The target is a YjbQ family protein from Lachnoclostridium, with this sequence: MFVQKTVIYQEGNGFDITGEIVRAVKESGIKEGLCCVTALSEHTGIVCVPEKRQEILADIWEDLERILPPRTNYKDSSDPARCAGRSKAALTESSKDFIIHEGEVRTWGNVYLLHFSQEEEGRYAITCCG

The starting design is a 67-residue minibinder: QSYYMSDEEFDREYQRRSNRLIEKNRGIYSESTLRRLVKQLYKVMKPIRDYQREEERERERERERER

A model of the two together, with the target as the first chain:
């Protein structure tokens, strides 16, 4: 099964997709298998926060901003914000693989999309296979 | 162009994700279960790559039209 979802850029913390993942697994009817989350755009990253501590996600976001600001000396001479966003997405992972066991998905906490572009829509897929 | 993997990149990514899946779950699930899950990972990765290739072809055609 292949499911594609669109994500709009969100200031500050990322976009929590844990509920969408749980729903997709339930709708799949798969009892034993995999649920894979894949970023489909180059400015989107996927992170897991193993504890329900939203301050951890905020810290990750702020650290990425400190390390990768929209500086003017990127080798790609286009928009500095796009260049920085692309690099932030490259430092986060573009995929996460979760096991479906006894009809339930184990996500190891909350799963967030971090979308680093204001001009392009973020897209991701939740794919369940059993 | 950056949305999809070459054949070599695909194989490396499949191996990397397969190894991670096995490593994180060894001792929790049987070896036969983990082998089945690795096959399921391939079944997921292939169609997603095919979808991303088609998306990139469409973007290339749009860029050619805008010239």
């Amino acid at each position: 099964m292949f499911v594609q979802k669109t994500v709009i850029y969100q200031e500050g913390n990322g976009f929590d997709i844990t509920g969408e993942i749980v729903r997709a697994v339930k709708e799949s009817g798969i009892k034993e298998g995999l649920c894979c989350v894949t970023a489909l755009s180059e400015h989107t990253g996927i992170v897991c926060v193993p504890e329900k501590r939203q301050e951890i996600l905020a810290d990750i976001w702020e650290d990425l901003e400190r390390i990768l600001p929209p500086r003017t000396n990127y080798k790609d001479s286009s928009d500095p914000a796009r260049c920085a966003g692309r690099s932030k997405a490259a430092l986060t992972e573009s995929s996460k693989d979760f096991i479906i066991h006894e009809g339930e998905v184990r996500t190891w906490g909350n799963v967030y999309l971090l979308h680093f572009s204001q001009e392009e829509e973020g897209r991701y897929a939740i794919t369940c296979c059993g | 162009q950056s949305y999809y993997m070459s054949d070599e990149e695909f194989d490396r990514e499949y191996q990397r994700r397969s190894n991670r899946l096995i490593e994180k779950n060894r001792g929790i699930y049987s070896e036969s279960t983990l082998r089945r899950l690795v096959k399921q990972l391939y079944k997921v990765m292939k169609p997603i790559r095919d979808y991303q290739r088609e998306e990139e072809r469409e973007r290339e055609r749009e860029r050619e039209r805008e010239r």

The site lies mostly on the target's strands, where L34, C36, I99, T127 and C129 offer a largely nonpolar surface. On the binder's first helix, R17 and R20 form salt bridges with target D97 and E93, while L21 rests on target L34 and I99. The second helix runs across the site from target G33 to target F2, Q4, L40 and R123. All structures and outcomes here are computed, not measured. Each design is made from the working design, the best so far, which at first is the starting sequence. Edits always name binder residues.

What does N25H/Y29M do to binding?

The pair is predicted to be neutral and is not kept. On the first helix, H25 lies against target I99 as the asparagine did. In the following loop, M29 also keeps I99 but gives up the tyrosine's contact with target H101. Binder L21 loses I99, binder I48 loses target F2, and binder R59 no longer sits near the like charge of target R123. These small losses and that relief may cancel.

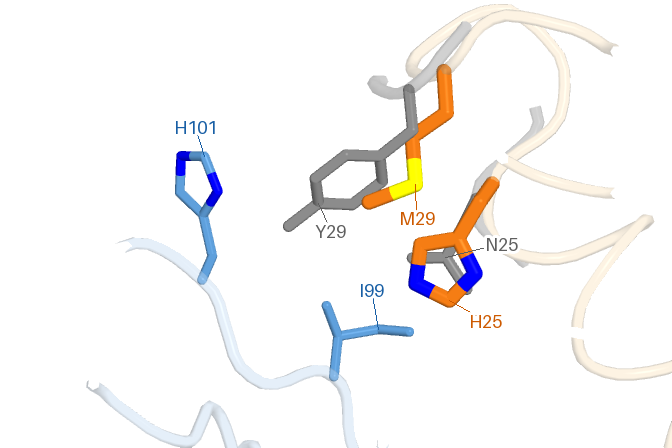
N25H/Y29M beside target I99 and H101, with old side chains in gray, new ones in orange and target residues in blue. Dashes in these pictures mark polar contacts in a single prediction; only those that persist from model to model count as bonds in the text.

How does R17Y/L21H, on the first helix, compare with the working design?

It is predicted to bind much more weakly. The binder cannot be placed reliably, so its new contacts are unknown. R17 had a hydrogen bond to target S95 and a salt bridge to D97, which tyrosine cannot form. Histidine brings polarity to where L21 met target L34 and I99. Either edit could be responsible.

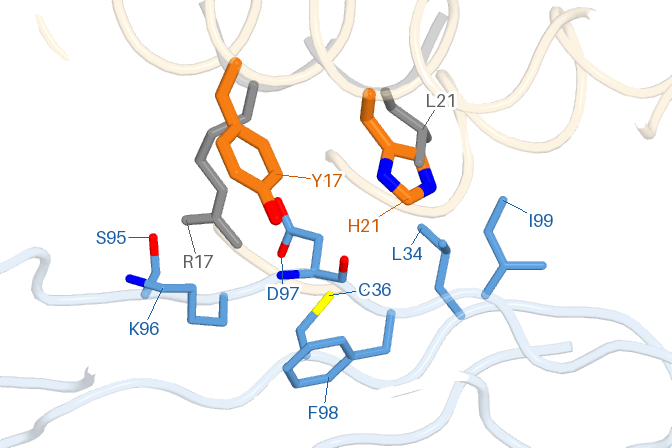
R17Y/L21H laid onto the earlier pose, near target L34, S95, D97 and I99.

What happens with S2N/R17Y?

The modelled interaction gets much weaker, and no dependable arrangement emerges. Binder L21 is intact here, and S2, in the opening loop, only grazed target E42. Losing the arginine's pairing with target D97 is therefore the likelier cause, though the edits are not tested separately.

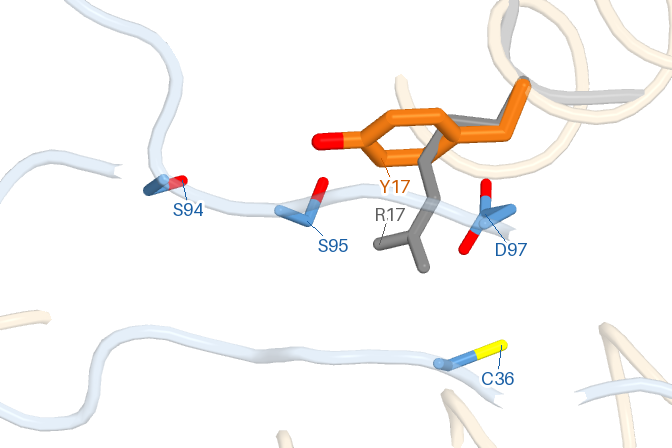
R17Y laid onto the earlier pose, with target C36, S94, S95 and D97.

How do two aromatic side chains, R17Y/L21F, fare?

This design is expected to be a much weaker binder, and its position on the target is uncertain. Phenylalanine keeps binder position 21 nonpolar, but is bulkier than the leucine that fitted against target L34 and I99. With the charge at position 17 also gone, the ring's own effect cannot be read.

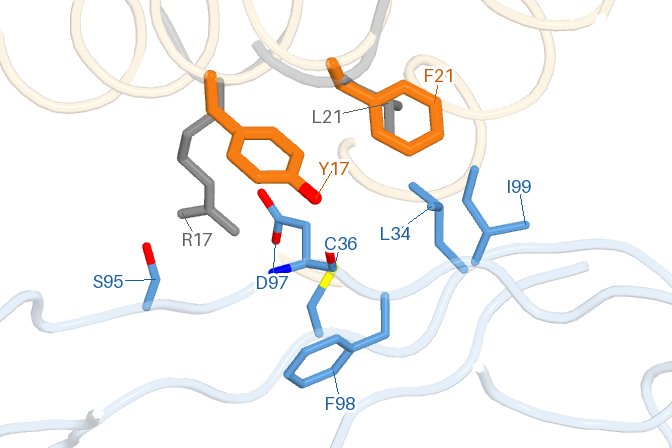
R17Y/L21F superimposed on the earlier pose, beside target L34, S95, D97 and I99.

What is the effect of E13V/R17Q?

It is predicted to be strongly deleterious, leaving no trustworthy model of the complex. Binder E13, on the first helix, only brushed target S95. Glutamine at position 17 can still donate hydrogen bonds, but it is shorter than arginine and uncharged. Together with the tyrosine designs, this suggests that target D97 favors a positive partner.

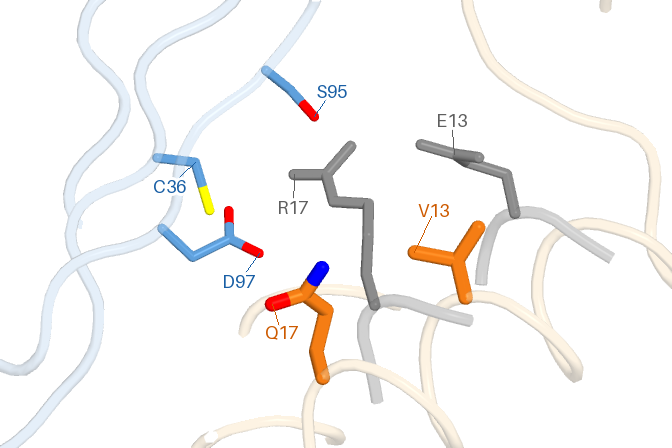
E13V/R17Q with target C36, S95 and D97.

What follows from R20G/L21A?

Predicted binding becomes much weaker, and the binder has no well-defined placement. Glycine removes the side chain that paired with target E93 and tends to loosen a helix. Alanine has little of the leucine's reach toward target L34 and I99. Lost charge, lost packing and a less stable first helix could all contribute.

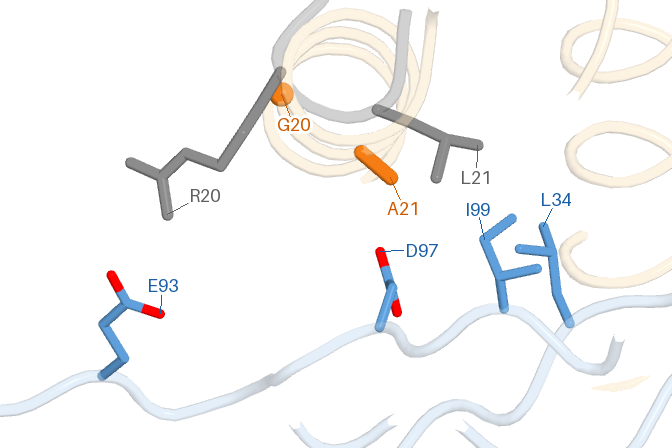
R20G/L21A near target L34, E93, D97 and I99.

On the second helix, how does V44F/Y51R change things?

The modelled interaction is about as strong as before, so the working design stays. Binder F44 keeps the valine's contacts with target C36 and T127 and adds C129. R51 finds no lasting partner, whereas the tyrosine lay against target F2, Q4 and L40 and hydrogen-bonded to Q4. The binder shifts: its K24 reaches target W108, its Y3 leaves target S41 and E42, and its K43 leaves C129. Gains and losses appear to balance.

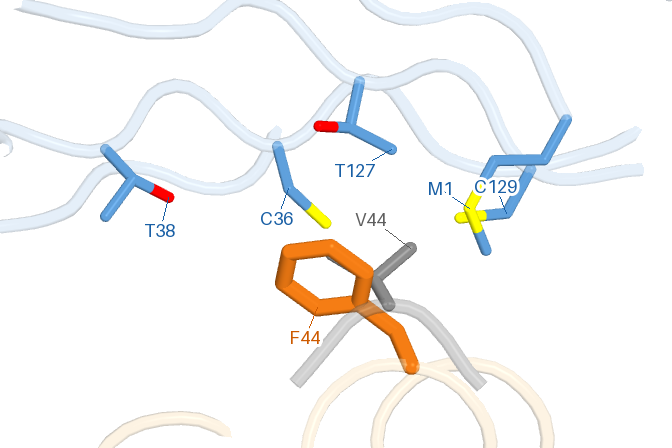
V44F among target C36, T38, T127 and C129.

What does S2Y/L41F do?

The design is predicted to bind far more weakly, with a geometry too uncertain to read. Binder L41, on the second helix, sat against target L34, while S2 was marginal to the interface. A rigid ring may fit poorly in the leucine's place, although the new tyrosine cannot be ruled out.

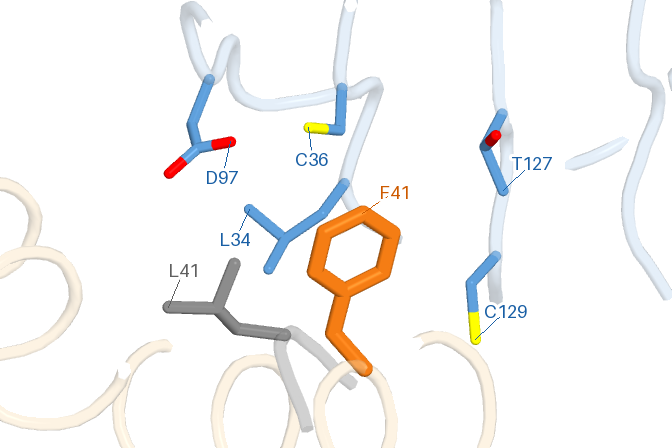
L41F with target L34, C36, D97, T127 and C129.

Where does Y3N/V44M stand against the working design?

It is expected to be a weaker binder, though the drop is less steep than the previous one. Its contacts cannot be assigned with confidence. The edits remove the binder ring that lay on target S41 and E42 and lengthen the side chain facing target C36 and T127. Bulk at position 44 is a doubtful explanation by itself, since phenylalanine was tolerated there in another pairing.

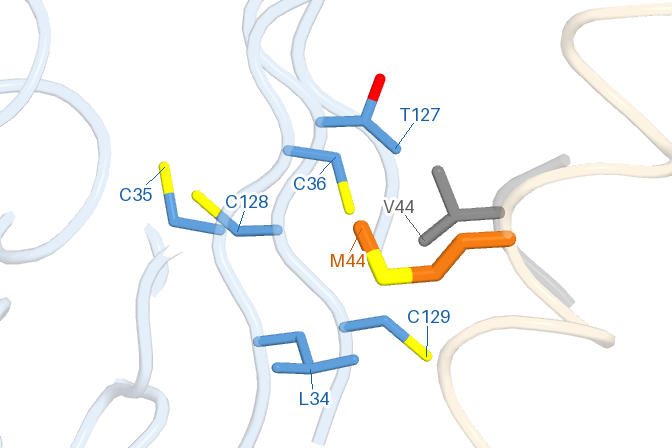
V44M near target L34, C36, T127 and C129.

How does the binder respond to E13D/L21I?

The modelled interaction gets much weaker, and no reliable binding mode is found. Aspartate keeps the charge at binder position 13, and isoleucine keeps position 21 nonpolar. However, isoleucine branches closer to the backbone, which may spoil the fit on target L34 and I99. Aspartate also suits a helix less well than glutamate, so the cause remains open.

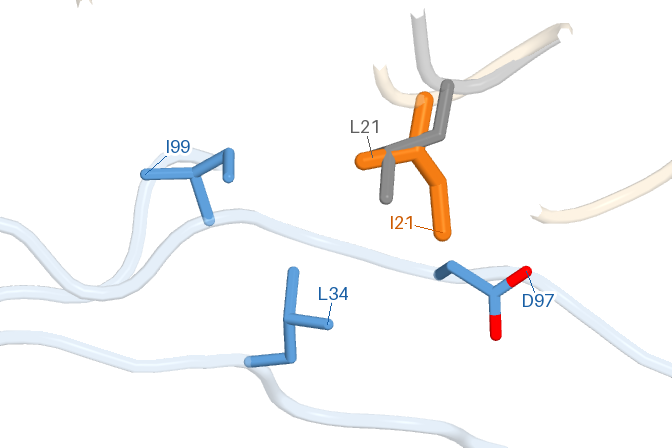
L21I beside target L34, D97 and I99.

What comes of V44A/Y51F?

It is predicted to bind more tightly and becomes the working design. Binder A44 still meets target C36 and T127. F51 stays on target L40, but loses the hydrogen bond to Q4 and, in this model, the packing against F2 and Q4. Binder Y3 also leaves target S41 and E42. The gains are on the first helix, where R17 settles against target S95 and R20 hydrogen-bonds to that serine's side chain and backbone. The edits may let the helices seat better, but neither can take the credit alone.

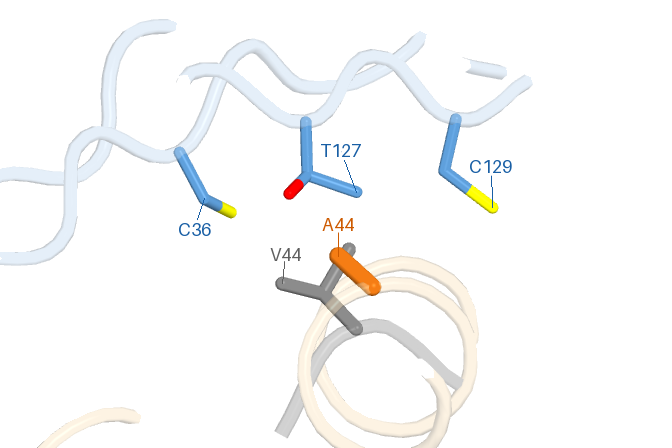
V44A with target C36, T127 and C129.

On that background, what does E13M/L41D do?

The pair is predicted to be strongly deleterious, and the binder's placement becomes unclear. Aspartate puts a charge where binder L41 covered target L34, and burying a carboxylate against a nonpolar side chain is usually costly. That seems a likelier cause than the edit at E13, which had only glancing contact with target S95.

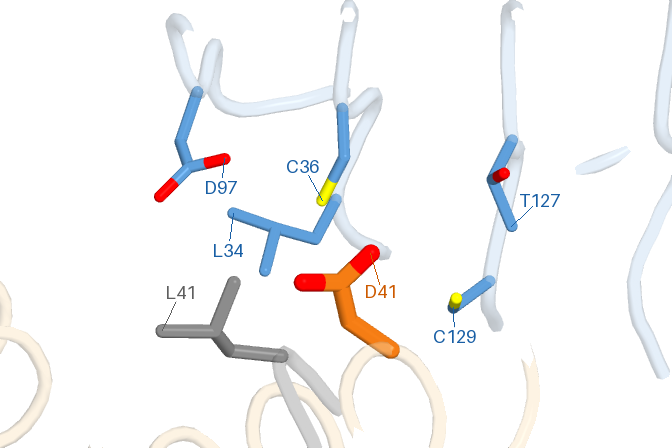
L41D near target L34, C36 and D97.

How does L41F/E55T fare?

Much weaker binding is predicted, again without a credible bound structure. Threonine cannot replace the salt bridge from binder E55 to target R123, and phenylalanine alters the shape presented to target L34. Every design replacing binder L41 has fared badly, which suggests that leucine suits this spot, although each carried a second edit.

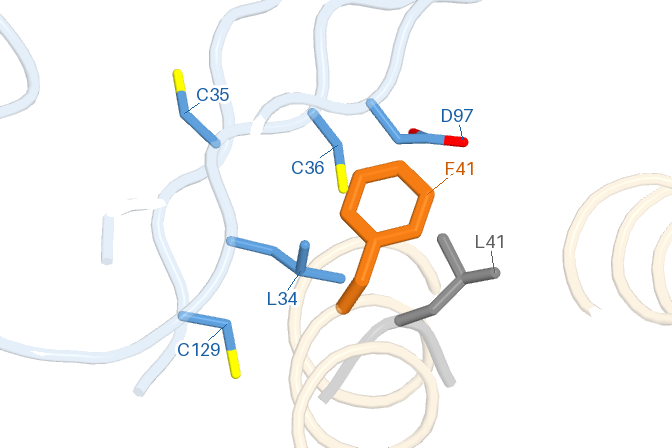
L41F laid onto the earlier pose, with target L34, C36, D97 and C129.

What is the result of Q40L/P47A?

The modelled interaction gets stronger, and both edits join the working design. Binder Q40 lay against target L34, C129 and G130 and hydrogen-bonded to the G130 backbone. The leucine gives up that bond and nestles against target G33, C129 and G130. Binder R36 gains a hydrogen bond to the backbone of target E32, while the recently gained contacts with target S95 drop away. Binder position 47 has no persistent target contact before or after, but replacing proline with alanine may steady the second helix. That, the nonpolar side chain at position 40, or both could explain the gain.

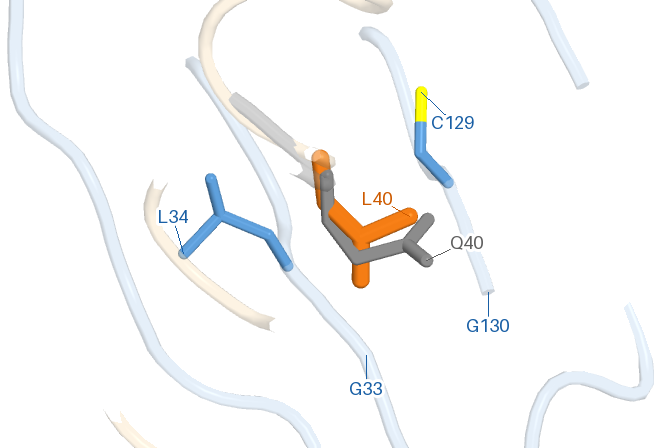
Q40L beside target G33, L34, C129 and G130.

What happens with K24R/I48V?

The pair is predicted to be beneficial and is carried into the working design. Neither lysine nor arginine at binder position 24, on the first helix, holds on to the target. On the second helix, V48 skims target T38, L40 and T127 as the isoleucine did, trading a faint contact with target A125 for one with F2. These small differences do not explain the improvement.

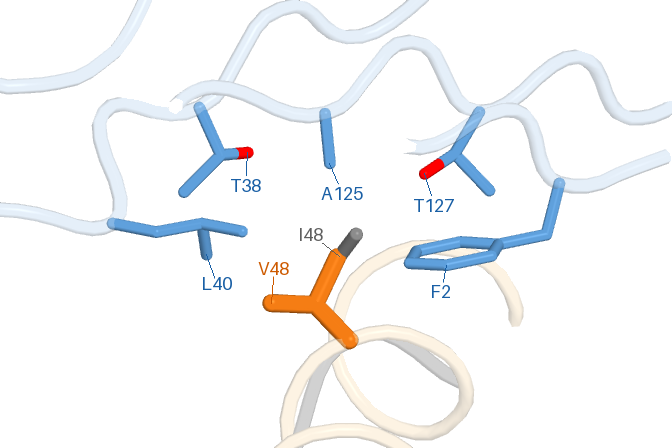
I48V among target F2, T38, L40, A125 and T127.

How does I28K/R49W affect binding?

Predicted binding is essentially unchanged, and the edits are not kept. Binder position 28 lies in the loop between the helices and position 49 on the second helix, and neither engages the target consistently before or after. Binder R20 comes near the like charge of target K96, and binder F51 leaves target L40, apparently at little net cost.

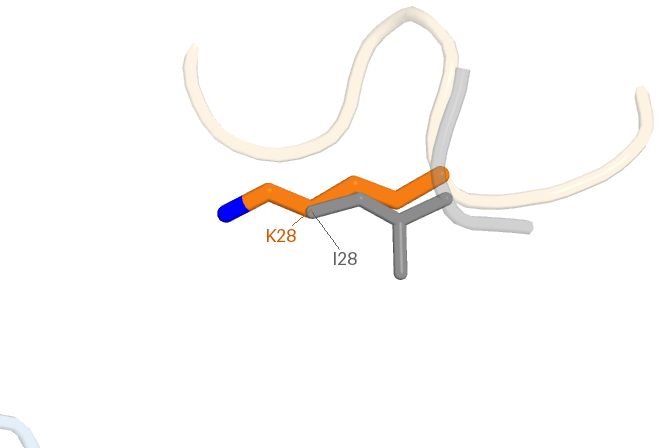
I28K on the binder, with no target residue close enough to be drawn.

And what about I28K/R53K?

This design is expected to be a much weaker binder. Neither the loop position nor position 53, on the second helix, has a stable target partner in either form. The binder shifts, and its F51 loses a contact with target Q4 that is present in the working design. Since I28K was tolerated alongside R49W, suspicion falls on R53K or the combination, but the contacts do not account for so large a drop.

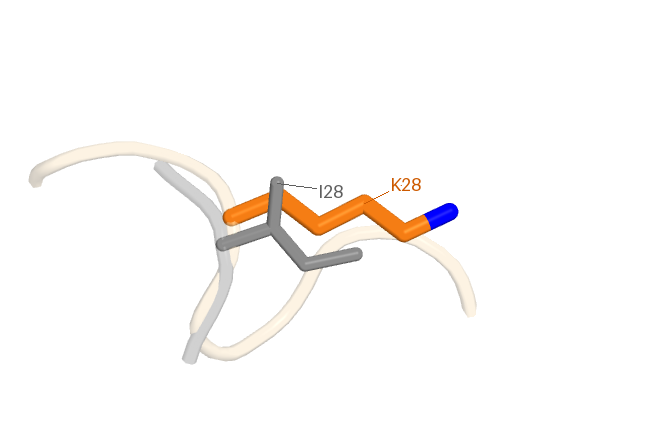
I28K with the earlier binder overlaid on the variant's pose and no target residue near enough to be drawn.

What does L21T/R36L bring?

The modelled interaction gets much weaker. Binder T21 only just reaches target D97, where the leucine covered target L34 and I99. L36 cannot make the arginine's hydrogen bond to the backbone of target E32 and finds no substitute. Binder N25 and L37 also lose target I99 and G33, respectively, suggesting that this end of the interface loosens as a whole.

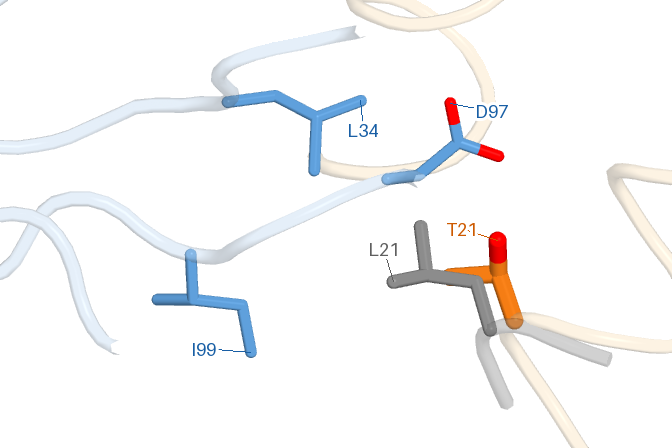
L21T with target L34, D97 and I99.

How does L21F/R36W compare with the working design?

It is predicted to bind much more weakly, and the binder sits differently on the target. F21 loses the leucine's hold on target L34 and I99. W36 lies on target C36 and T127, the surface that binder A44 occupied, instead of bonding to target E32. These new contacts seem to reflect a displaced binder and do not make up for what is lost.

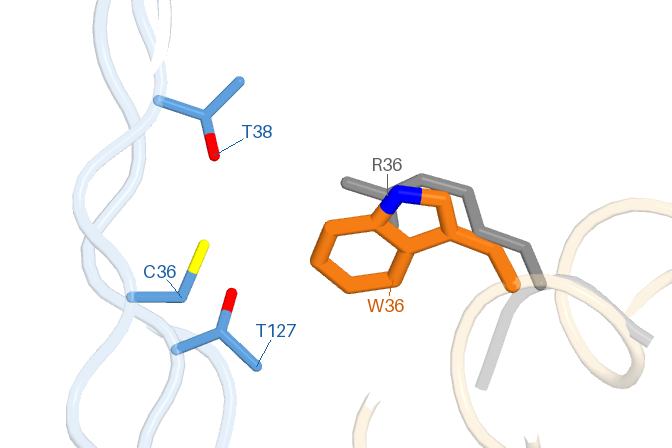
R36W near target C36, T38 and T127, with the earlier binder overlaid on the variant's pose.

The best design overall carries K24R/Q40L/V44A/P47A/I48V/Y51F and is predicted to bind far more tightly than the start, with a confidently modelled interface. Its sequence is: QSYYMSDEEFDREYQRRSNRLIERNRGIYSESTLRRLVKLLYKAMKAVRDFQREEERERERERERER

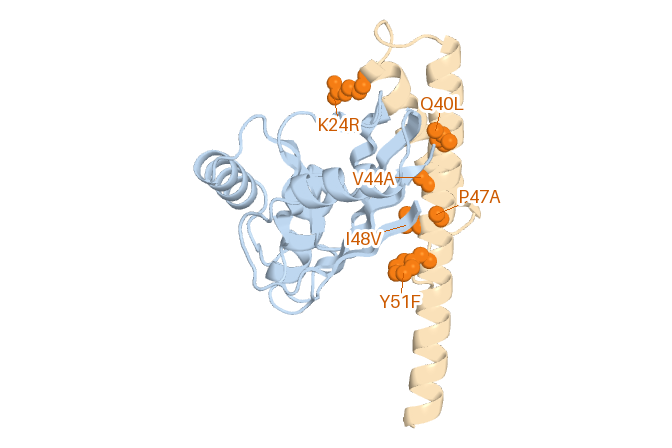
The whole final complex, with the target in pale blue, the binder in pale orange and the side chains that differ from the start as orange spheres.

The predictions favor a nonpolar center bordered by complementary charges. Binder L21, L37, L40 and L41 cover the patch formed by target G33, L34, I99 and C129, with binder N25 and Y29 also on I99. Arginines at binder positions 16, 17 and 20 pair with the acidic patch of target E93 and D97, and in the final model R20 again hydrogen-bonds to target S95. Along the second helix, R36 reaches the backbone of target E32, A44 meets target C36 and T127, F51 lies on target F2, Q4 and L40, and E55 pairs with target R123.

Because the edits come in pairs, preferences at single positions are inferences. The favored combinations on the binder are alanine at 44 with phenylalanine at 51, leucine at 40 with alanine in place of proline at 47, and arginine at 24 with valine at 48. The predictions argue most consistently against removing the positive charge at 17 and against replacing the leucines at 21 and 41, even with other nonpolar side chains.